Tuning a nanobody against a DUF177 protein

The binder in this study covers a mixed surface on a DUF177 domain-containing protein from Thermodesulfobium. The patch includes a helix bearing both charged and greasy side chains, the loop that follows it, and a neighboring strand. Every structure and binding effect described here is computed, and none has been measured.

The target sequence is: MRVDVSQILDDVGSSIRIKTQEAAQFDEPSLEFCSPIDFDLTLTNVGKAILVQGKIKGTLVMECAICLNKFKQKIEFELNDEFVKGKPNEDQFAIHGKEIDLSELLRQEFLLWFPMKPVCVLCREDIKEVNISGSTKKASF

The starting binder, a nanobody, is: EVQLVESGGGLVQTGDSLRLSCAASGSTSSINPMAWFRQAPGKQRELVARVDSDGDTEYADFAKVRFTISRDTAKQTVYLQMSSLRPEDTAVYYCAVKVDDTSYWGQGTQVTVSS

Folding the sequences together gives this model.
Amino acid sequence: MRVDVSQILDDVGSSIRIKTQEAAQFDEPSLEFCSPIDFDLTLTNVGKAILVQGKIKGTLVMECAICLNKFKQKIEFELNDEFVKGKPNEDQFAIHGKEIDLSELLRQEFLLWFPMKPVCVLCREDIKEVNISGSTKKASF
Amino acid sequence: EVQLVESGGGLVQTGDSLRLSCAASGSTSSINPMAWFRQAPGKQRELVARVDSDGDTEYADFAKVRFTISRDTAKQTVYLQMSSLRPEDTAVYYCAVKVDDTSYWGQGTQVTVSS
Repeated sequence: MRVDVSQILDDVGSSIRIKTQEAAQFDEPSLEFCSPIDFDLTLTNVGKAILVQGKIKGTLVMECAICLNKFKQKIEFELNDEFVKGKPNEDQFAIHGKEIDLSELLRQEFLLWFPMKPVCVLCREDIKEVNISGSTKKASF
Repeated sequence: EVQLVESGGGLVQTGDSLRLSCAASGSTSSINPMAWFRQAPGKQRELVARVDSDGDTEYADFAKVRFTISRDTAKQTVYLQMSSLRPEDTAVYYCAVKVDDTSYWGQGTQVTVSS
């Protein structure tokens, strides 16, 4: 998940658009991807940094918290993150040469976005049907 | 926009306890979940614990016994109570939250545990 930024690195205000699919390039045992990660990003030189903005979509294998069956679910989130030129502070990502490496940013975001209680479609429908019978309002997904 | 302010870090000795706090301000009505991560020098940032809006928690294996995450919904503040601290707990501790399609991260608070 390395992106060549050489075309914009010396041209403040310039940008590139990245729309692609790539396999996860990080080793995280708790994250099992079913397919390549979808990237739809705009990278902009904002002077002291490259600003990464746009959408990330990943489809992951999960275990249903109710029935314990494996199922697949999409995780979607937006990036709005800077990669600094030069030496980063403790809480900053840095540009390496003429590339940015999104791997660590993506790893920590997928860890944050992974649902705490995954529930498969079948179990969600069963909960809705029981709730409707018990006079609970139906939730839409 | 959400802003996160961590506090409670410091230098302590092995066996001590610390309580970290993270206060969220701004457009905070849809925060779910709130989390603590940590990053030791030269290591990847790792999840420590999460708490959702229902109050349910999840812990990394190393944290299950010694750490407790909790949330004050009225103050939109998440806490990490750390007990029996060890030198390997030395790290910058980061607060993170999910709001709609976006995440927010704090600047971190340093915890240093000496032998």

Residues are numbered sequentially along each chain, without an antibody numbering scheme. Changes are always in the binder, and the residues they touch belong to the target. Each variant is built on and compared with the best design so far, called the reference.

At the outset, the binder's framework residues F37 and W105 lie against the target helix around L112. CDR2 meets the target loop at M116 and K117, and CDR3 reaches the strand at E78.

The first variant combines D52V, T57S and S103T. In CDR2, D52 rests on M116 and forms a salt bridge with K117, while T57 grazes M116. In CDR3, S103 hydrogen-bonds to E109. The variant is predicted to bind far less avidly than the reference. It has no reliable modelled placement, so the cause is uncertain, though losing a charge pair and crowding a small polar site are both plausible.

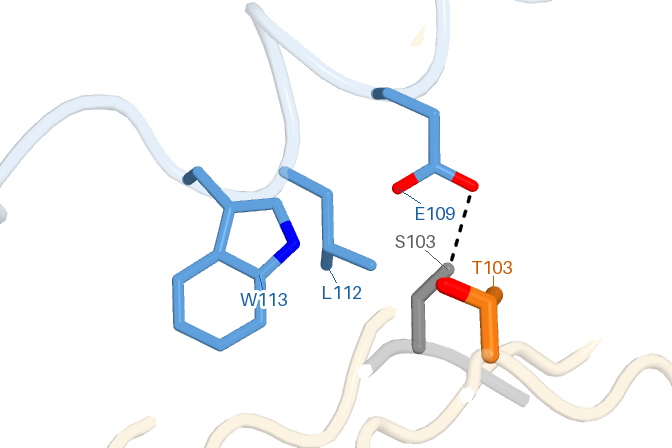
S103T near target E109, L112 and W113, with the old side chain gray, the new one orange and target residues blue. Here and below, any dashes link polar atoms that lie close in one sampled model; the description keeps to bonds found in a majority of the models.

Next come P33I, D100G and T102R. P33 in CDR1 sits against M116, while in CDR3, D100 brushes W113 and T102 brushes E78 and W113. This variant is predicted to gain affinity, and it becomes the reference. I33 and G100 keep much the same contacts, but R102 forms a salt bridge with E78 and lies against N80. A long, positive side chain suits that acidic strand, although the three changes share the credit.

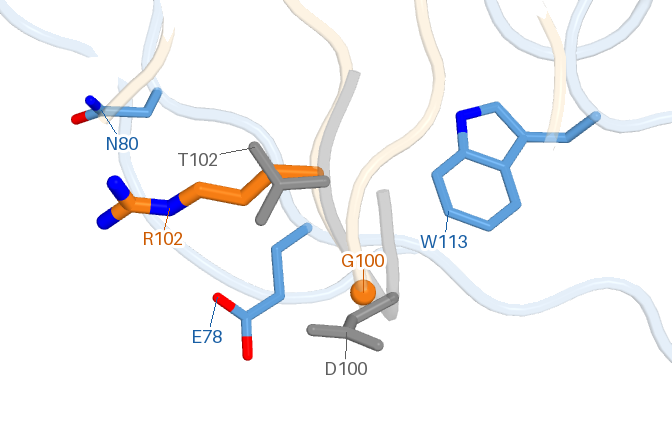
T102R and D100G with target E78, N80 and W113.

R50I, D56N and V97I follow. R50 in CDR2 hydrogen-bonds to the backbone of L112 and F114 and leans on M116. D56 now only skims M116, and V97 skims L112. Grafting these changes onto the reference greatly loosens its predicted grip. I50 still touches M116, and the binder's E58 settles there too, but isoleucine cannot donate side-chain hydrogen bonds. That may be the cost, since the other two contacts hardly change.

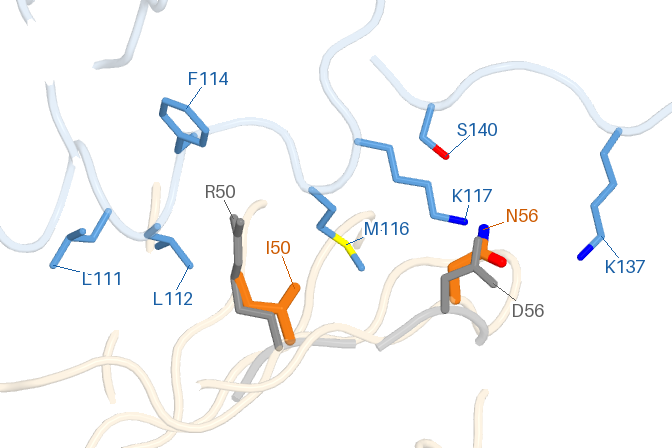
R50I and D56N with target L112, F114, M116 and K117.

D56L and D101Y replace two aspartates. D56 has its faint contact with M116, and D101 in CDR3 makes a backbone-to-backbone hydrogen bond with E78, placing two negative charges close together. Adding the pair is expected to make binding weaker. L56 rests on M116, and Y101 keeps the backbone bond without the like charge. Both look favorable, so the contacts do not explain the loss.

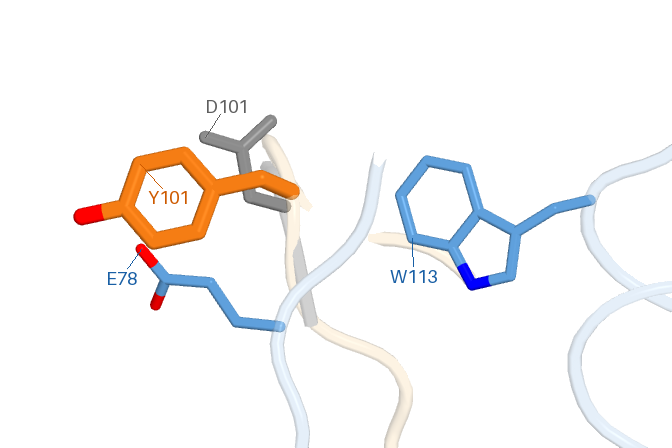
D101Y beside target E78 and W113.

R50S and R102K alter the arginine that bonds to the target backbone and the one paired with E78. According to the model, they likely diminish binding severely. No dependable complex emerges. Serine may be too short to reach the backbone, and lysine keeps the charge without arginine's broad bonding head, but either change could be responsible.

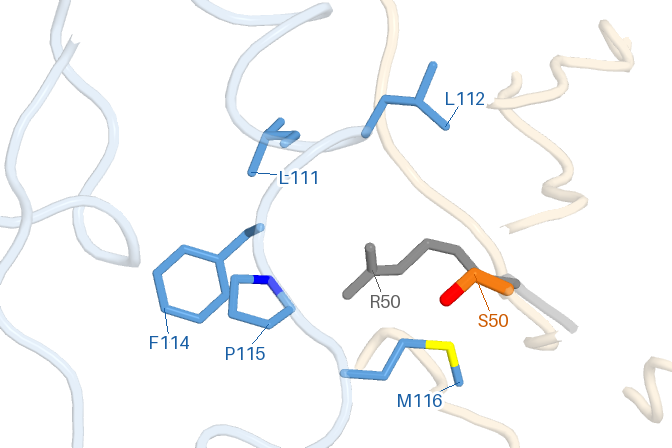
R50S near target L111, L112, F114 and M116.

R102S and S103G shorten neighboring CDR3 residues, which engage E78 and E109 respectively. For predicted binding, the pair is strongly detrimental. S102 merely grazes W113, and G103 has no hydroxyl to offer E109. Giving up polar bonds to both glutamates is the probable reason.

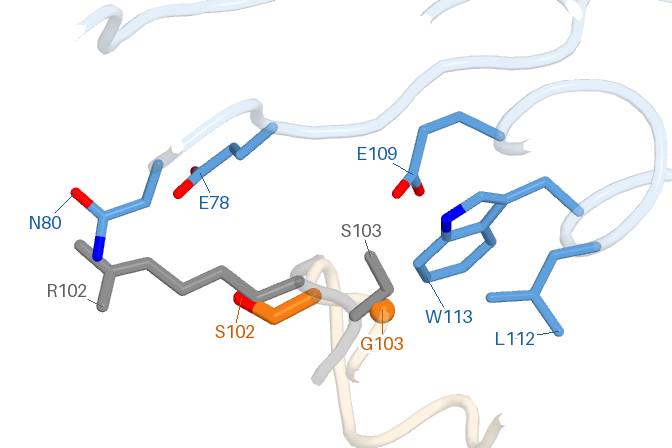
S103G and R102S with target E78, N80 and E109.

R50W and T57M put bulky groups in place of the backbone-bonding arginine and a threonine at the fringe of M116. This variant is expected to bind much less avidly than the reference. The model cannot place it with confidence. A rigid tryptophan may fit poorly where a flexible arginine reaches in, though M57 is not ruled out.

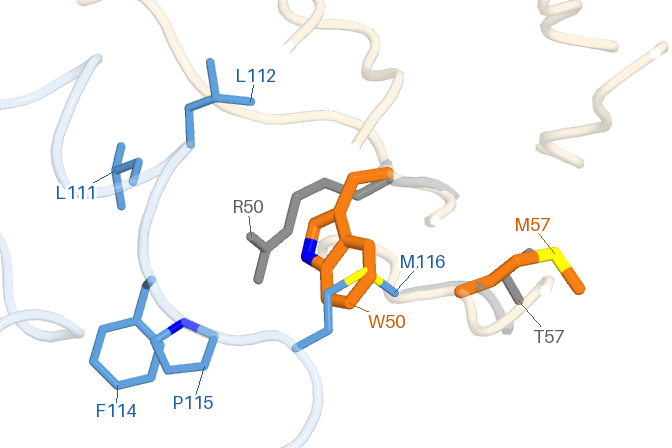
R50W and T57M, laid onto the reference pose, near target L112, F114 and M116.

R50G and E58A remove the same arginine's side chain and trim a CDR2 glutamate that lightly touches M116. The variant is expected to keep roughly the affinity of the reference. G50 makes none of the arginine's bonds, while A58 nestles against M116. Those bonds are therefore not indispensable, and their loss alone cannot account for the earlier setbacks. Alanine may compensate, or glycine may avoid an awkward fit.

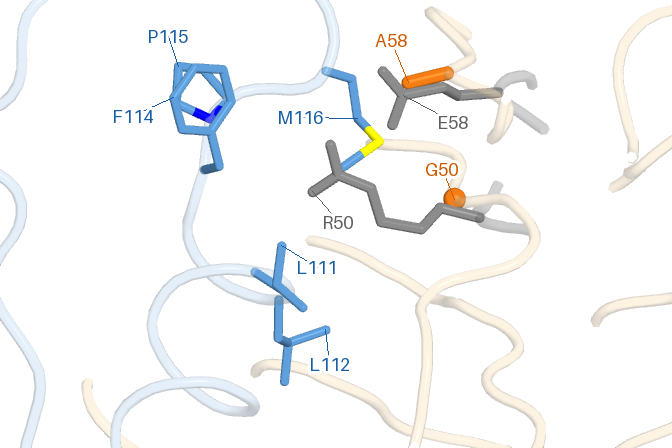
R50G and E58A near target L112, F114 and M116.

E58N and G100N place asparagine at two marginal positions, beside M116 and W113 respectively. Grafting them onto the reference leaves its modelled grip essentially unchanged. N58 sits more fully against M116, and N100 stays at the edge of W113. Extra contact with the methionine does not seem sufficient for a gain.

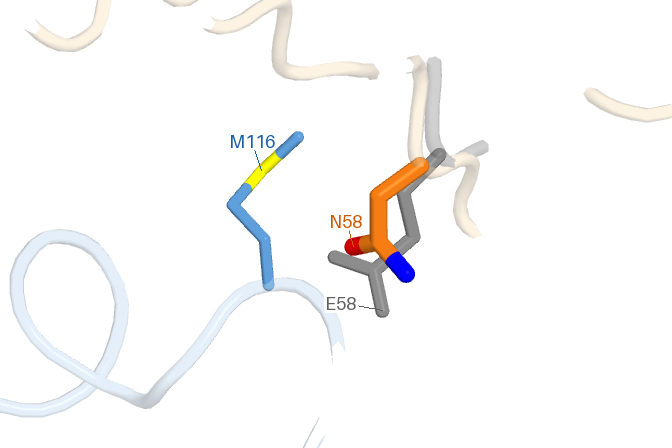
E58N beside target M116.

R50K, E58D and D101Y revisit the backbone-bonding arginine, the glutamate near M116 and the aspartate facing E78. Together they should make little difference to predicted binding. K50 bonds to the backbone of L111, L112 and F114, D58 meets M116, and Y101 spreads across E76, F77 and E78. Lysine appears able to do the arginine's job. Since Y101 is tolerated here, suspicion for its earlier setback shifts toward D56L.

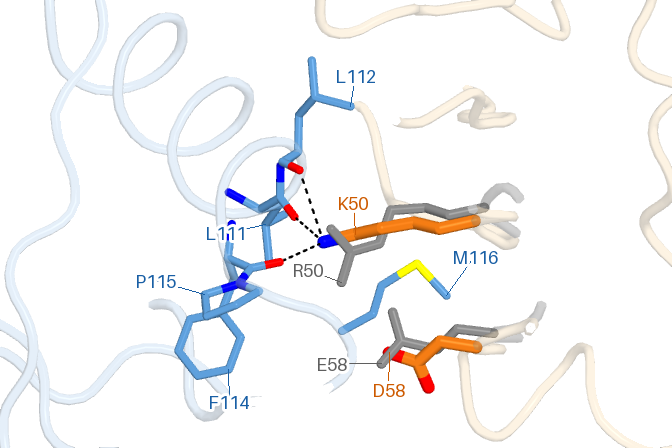
R50K and E58D with target L111, L112, F114 and M116.

D52N, E58F and R102F each remove a charge. D52 rests on M116, E58 skims it, and R102 pairs with E78. The model says this set likely diminishes binding sharply. N52 draws away from M116 as F58 moves against it. F102 still covers E78 and N80 but cannot form a salt bridge, which suggests that covering the strand is no substitute for matching its charge.

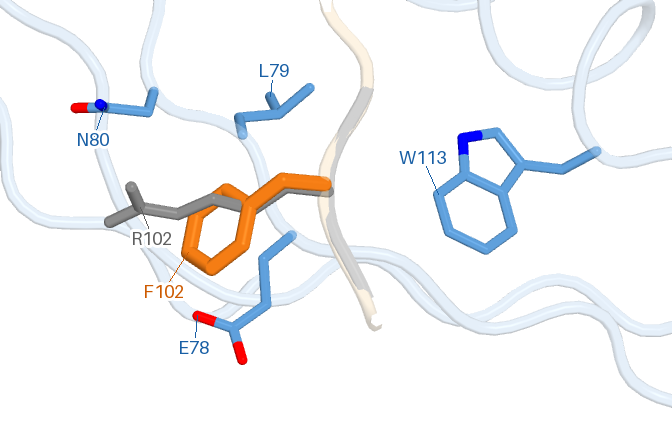
R102F with target E78, L79 and N80.

G100Y, R102N and S103T all fall in CDR3, where the old residues graze W113, pair with E78 and bond to E109. The predicted effect is heavily detrimental, and the model finds no trustworthy arrangement. Asparagine lacks the arginine's reach and charge. S103T also appears in the very first variant, making its extra methyl group a suspect, though it is never tested alone.

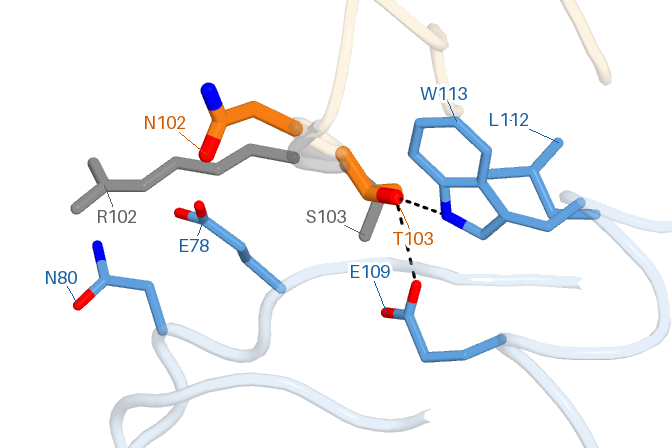
S103T and R102N near target E78, N80 and E109.

Then come E58D and K98G. E58 is at the margin of M116, and K98 in CDR3 lies against L112 and W113. The variant is predicted to bind more avidly, and it becomes the new reference. D58 rests on M116, while G98 hardly reaches the helix. The binder's I33 shifts from M116 to L112, and R50 lets go of M116 and adds a backbone bond to L111. Removing the lysine may let the binder settle differently, but the effect cannot be separated from E58D.

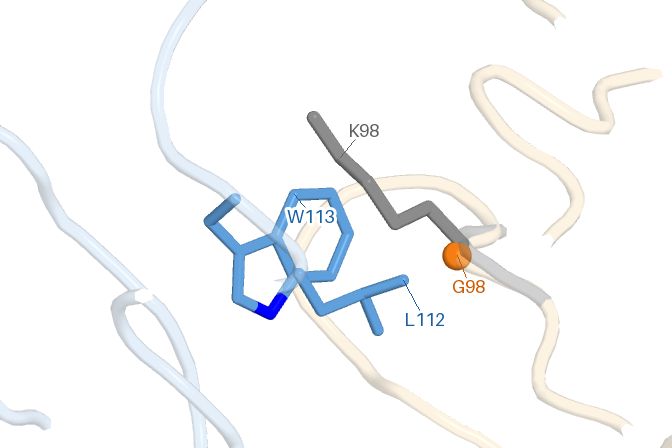
K98G beside target L112 and W113.

D52G, D58M and S103L replace two aspartates resting on M116 and the serine bonded to E109. This variant is predicted to lose a great deal of affinity, and its position on the target is unresolved. Leucine would put a large, greasy group against a charged glutamate, although the CDR2 changes may also contribute.

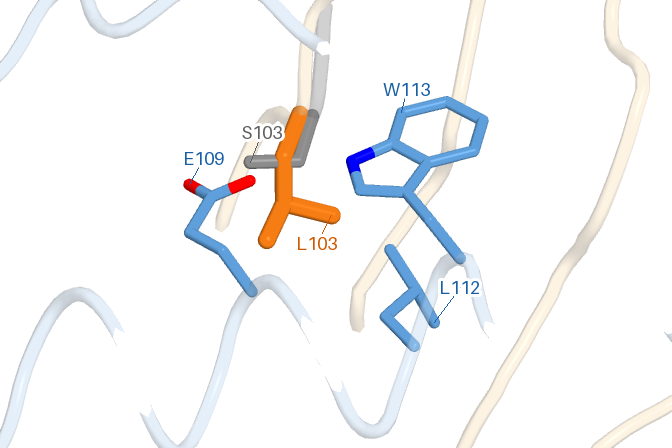
S103L near target E109, L112 and W113.

D56N, V97A and D101W come next. In this reference, D56 forms a salt bridge with K117, V97 skims L112, and D101 touches F77 and bonds to the backbone of E78. Grafting on the trio leaves the predicted grip about the same. N56 gives up the salt bridge, A97 stays peripheral, and W101 keeps the backbone bond. The bridge may be minor, or its loss may be offset by removing the negative charge beside E78.

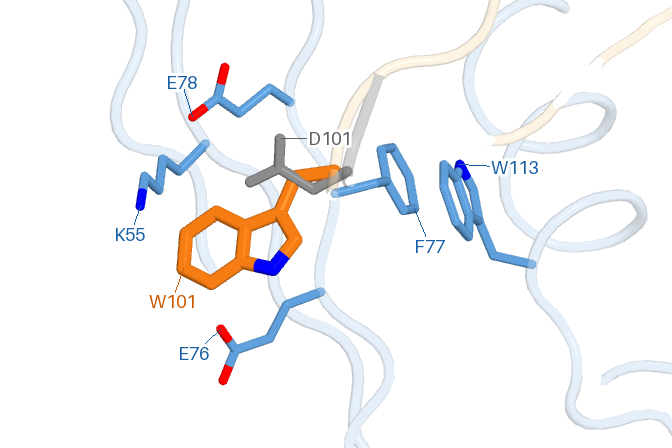
D101W with target E76, F77 and E78.

G98D and R102K change the glycine near L112 and W113 and the arginine paired with E78. Adding them is expected to make binding far weaker. No convincing complex is found. Aspartate would bring a charge close to two hydrophobic side chains, and this is another poor showing for K102, again with a companion change.

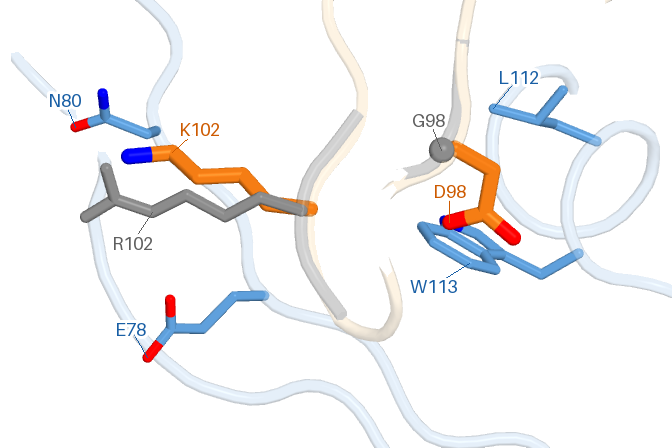
R102K and G98D, laid onto the reference pose, near target E78, N80, L112 and W113.

R50I, D58V and D101Y replace residues that meet the backbone of L111, L112 and F114, the side chain of M116, and the strand at F77 and E78, respectively. By the model's account, they likely diminish binding greatly. I50 and V58 both lie on M116, and Y101 again stretches along the strand. Both I50 variants fare badly, perhaps because a branched hydrocarbon, unlike glycine, takes up room beside the polar backbone without bonding to it.

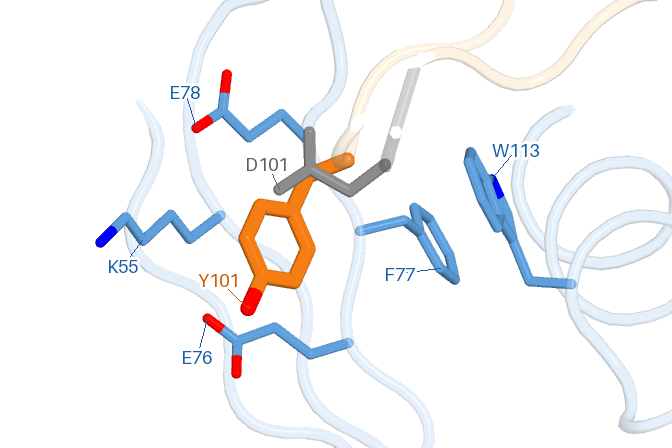
D101Y with target E76, F77 and E78.

N32Y in CDR1 and G100H in CDR3 enlarge two residues that only brush W113. For predicted binding, the pair is about neutral. Y32 lies against the tryptophan and H100 stays marginal, while the binder's R102 loses some contact with E78. The small gain and loss may cancel.

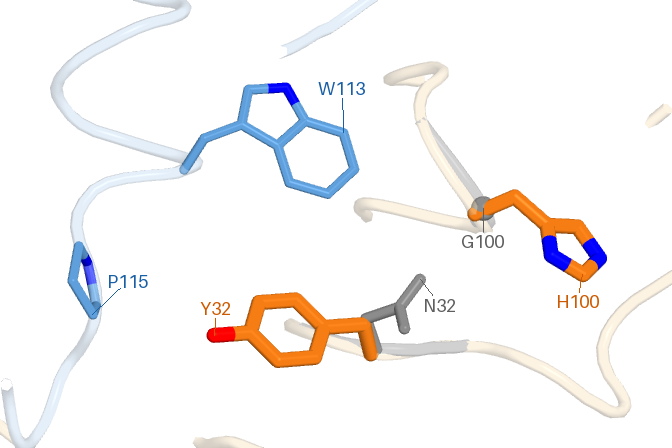
N32Y and G100H near target W113 and P115.

The best design overall carries P33I, E58D, K98G, D100G and T102R. It is predicted to bind better than the starting nanobody, with a confidently modelled interface.

Its sequence is: EVQLVESGGGLVQTGDSLRLSCAASGSTSSINIMAWFRQAPGKQRELVARVDSDGDTDYADFAKVRFTISRDTAKQTVYLQMSSLRPEDTAVYYCAVGVGDRSYWGQGTQVTVSS

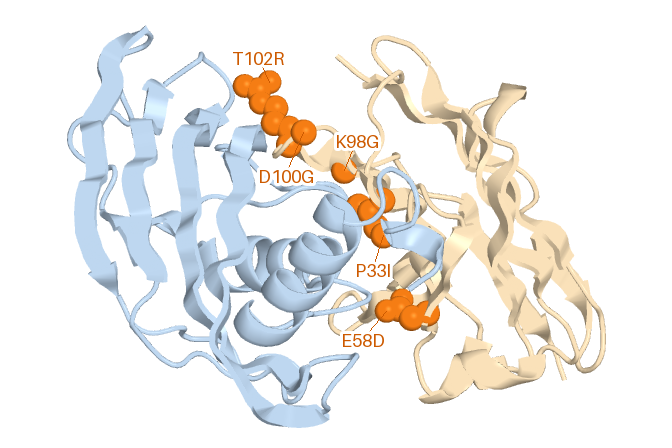
The final complex, with the target pale blue, the binder pale orange and side chains that differ from the start as orange spheres.

The predictions favor a binder that covers the target's L111 and L112 with hydrophobic side chains and meets its glutamates with polar ones. The binder's F37, A96 and W105 line the helix, and Q44 bonds to E104, though these are never varied. Arginine is favored at binder position 102 for E78, serine at 103 for E109, and aspartate at 52 beside M116. Every variant replacing one of those three in a reference fares far worse, always alongside other changes.

At binder position 50, the predictions favor arginine or lysine to bond with the target backbone. Glycine is tolerated together with A58, while isoleucine, serine and tryptophan are best avoided. Position 98 does well as glycine when paired with D58, and aspartate there looks risky. Position 101 accepts aromatic side chains, probably because its hydrogen bond uses the backbone. Adding greasy bulk around the target's M116 brings no predicted gain in any combination tried.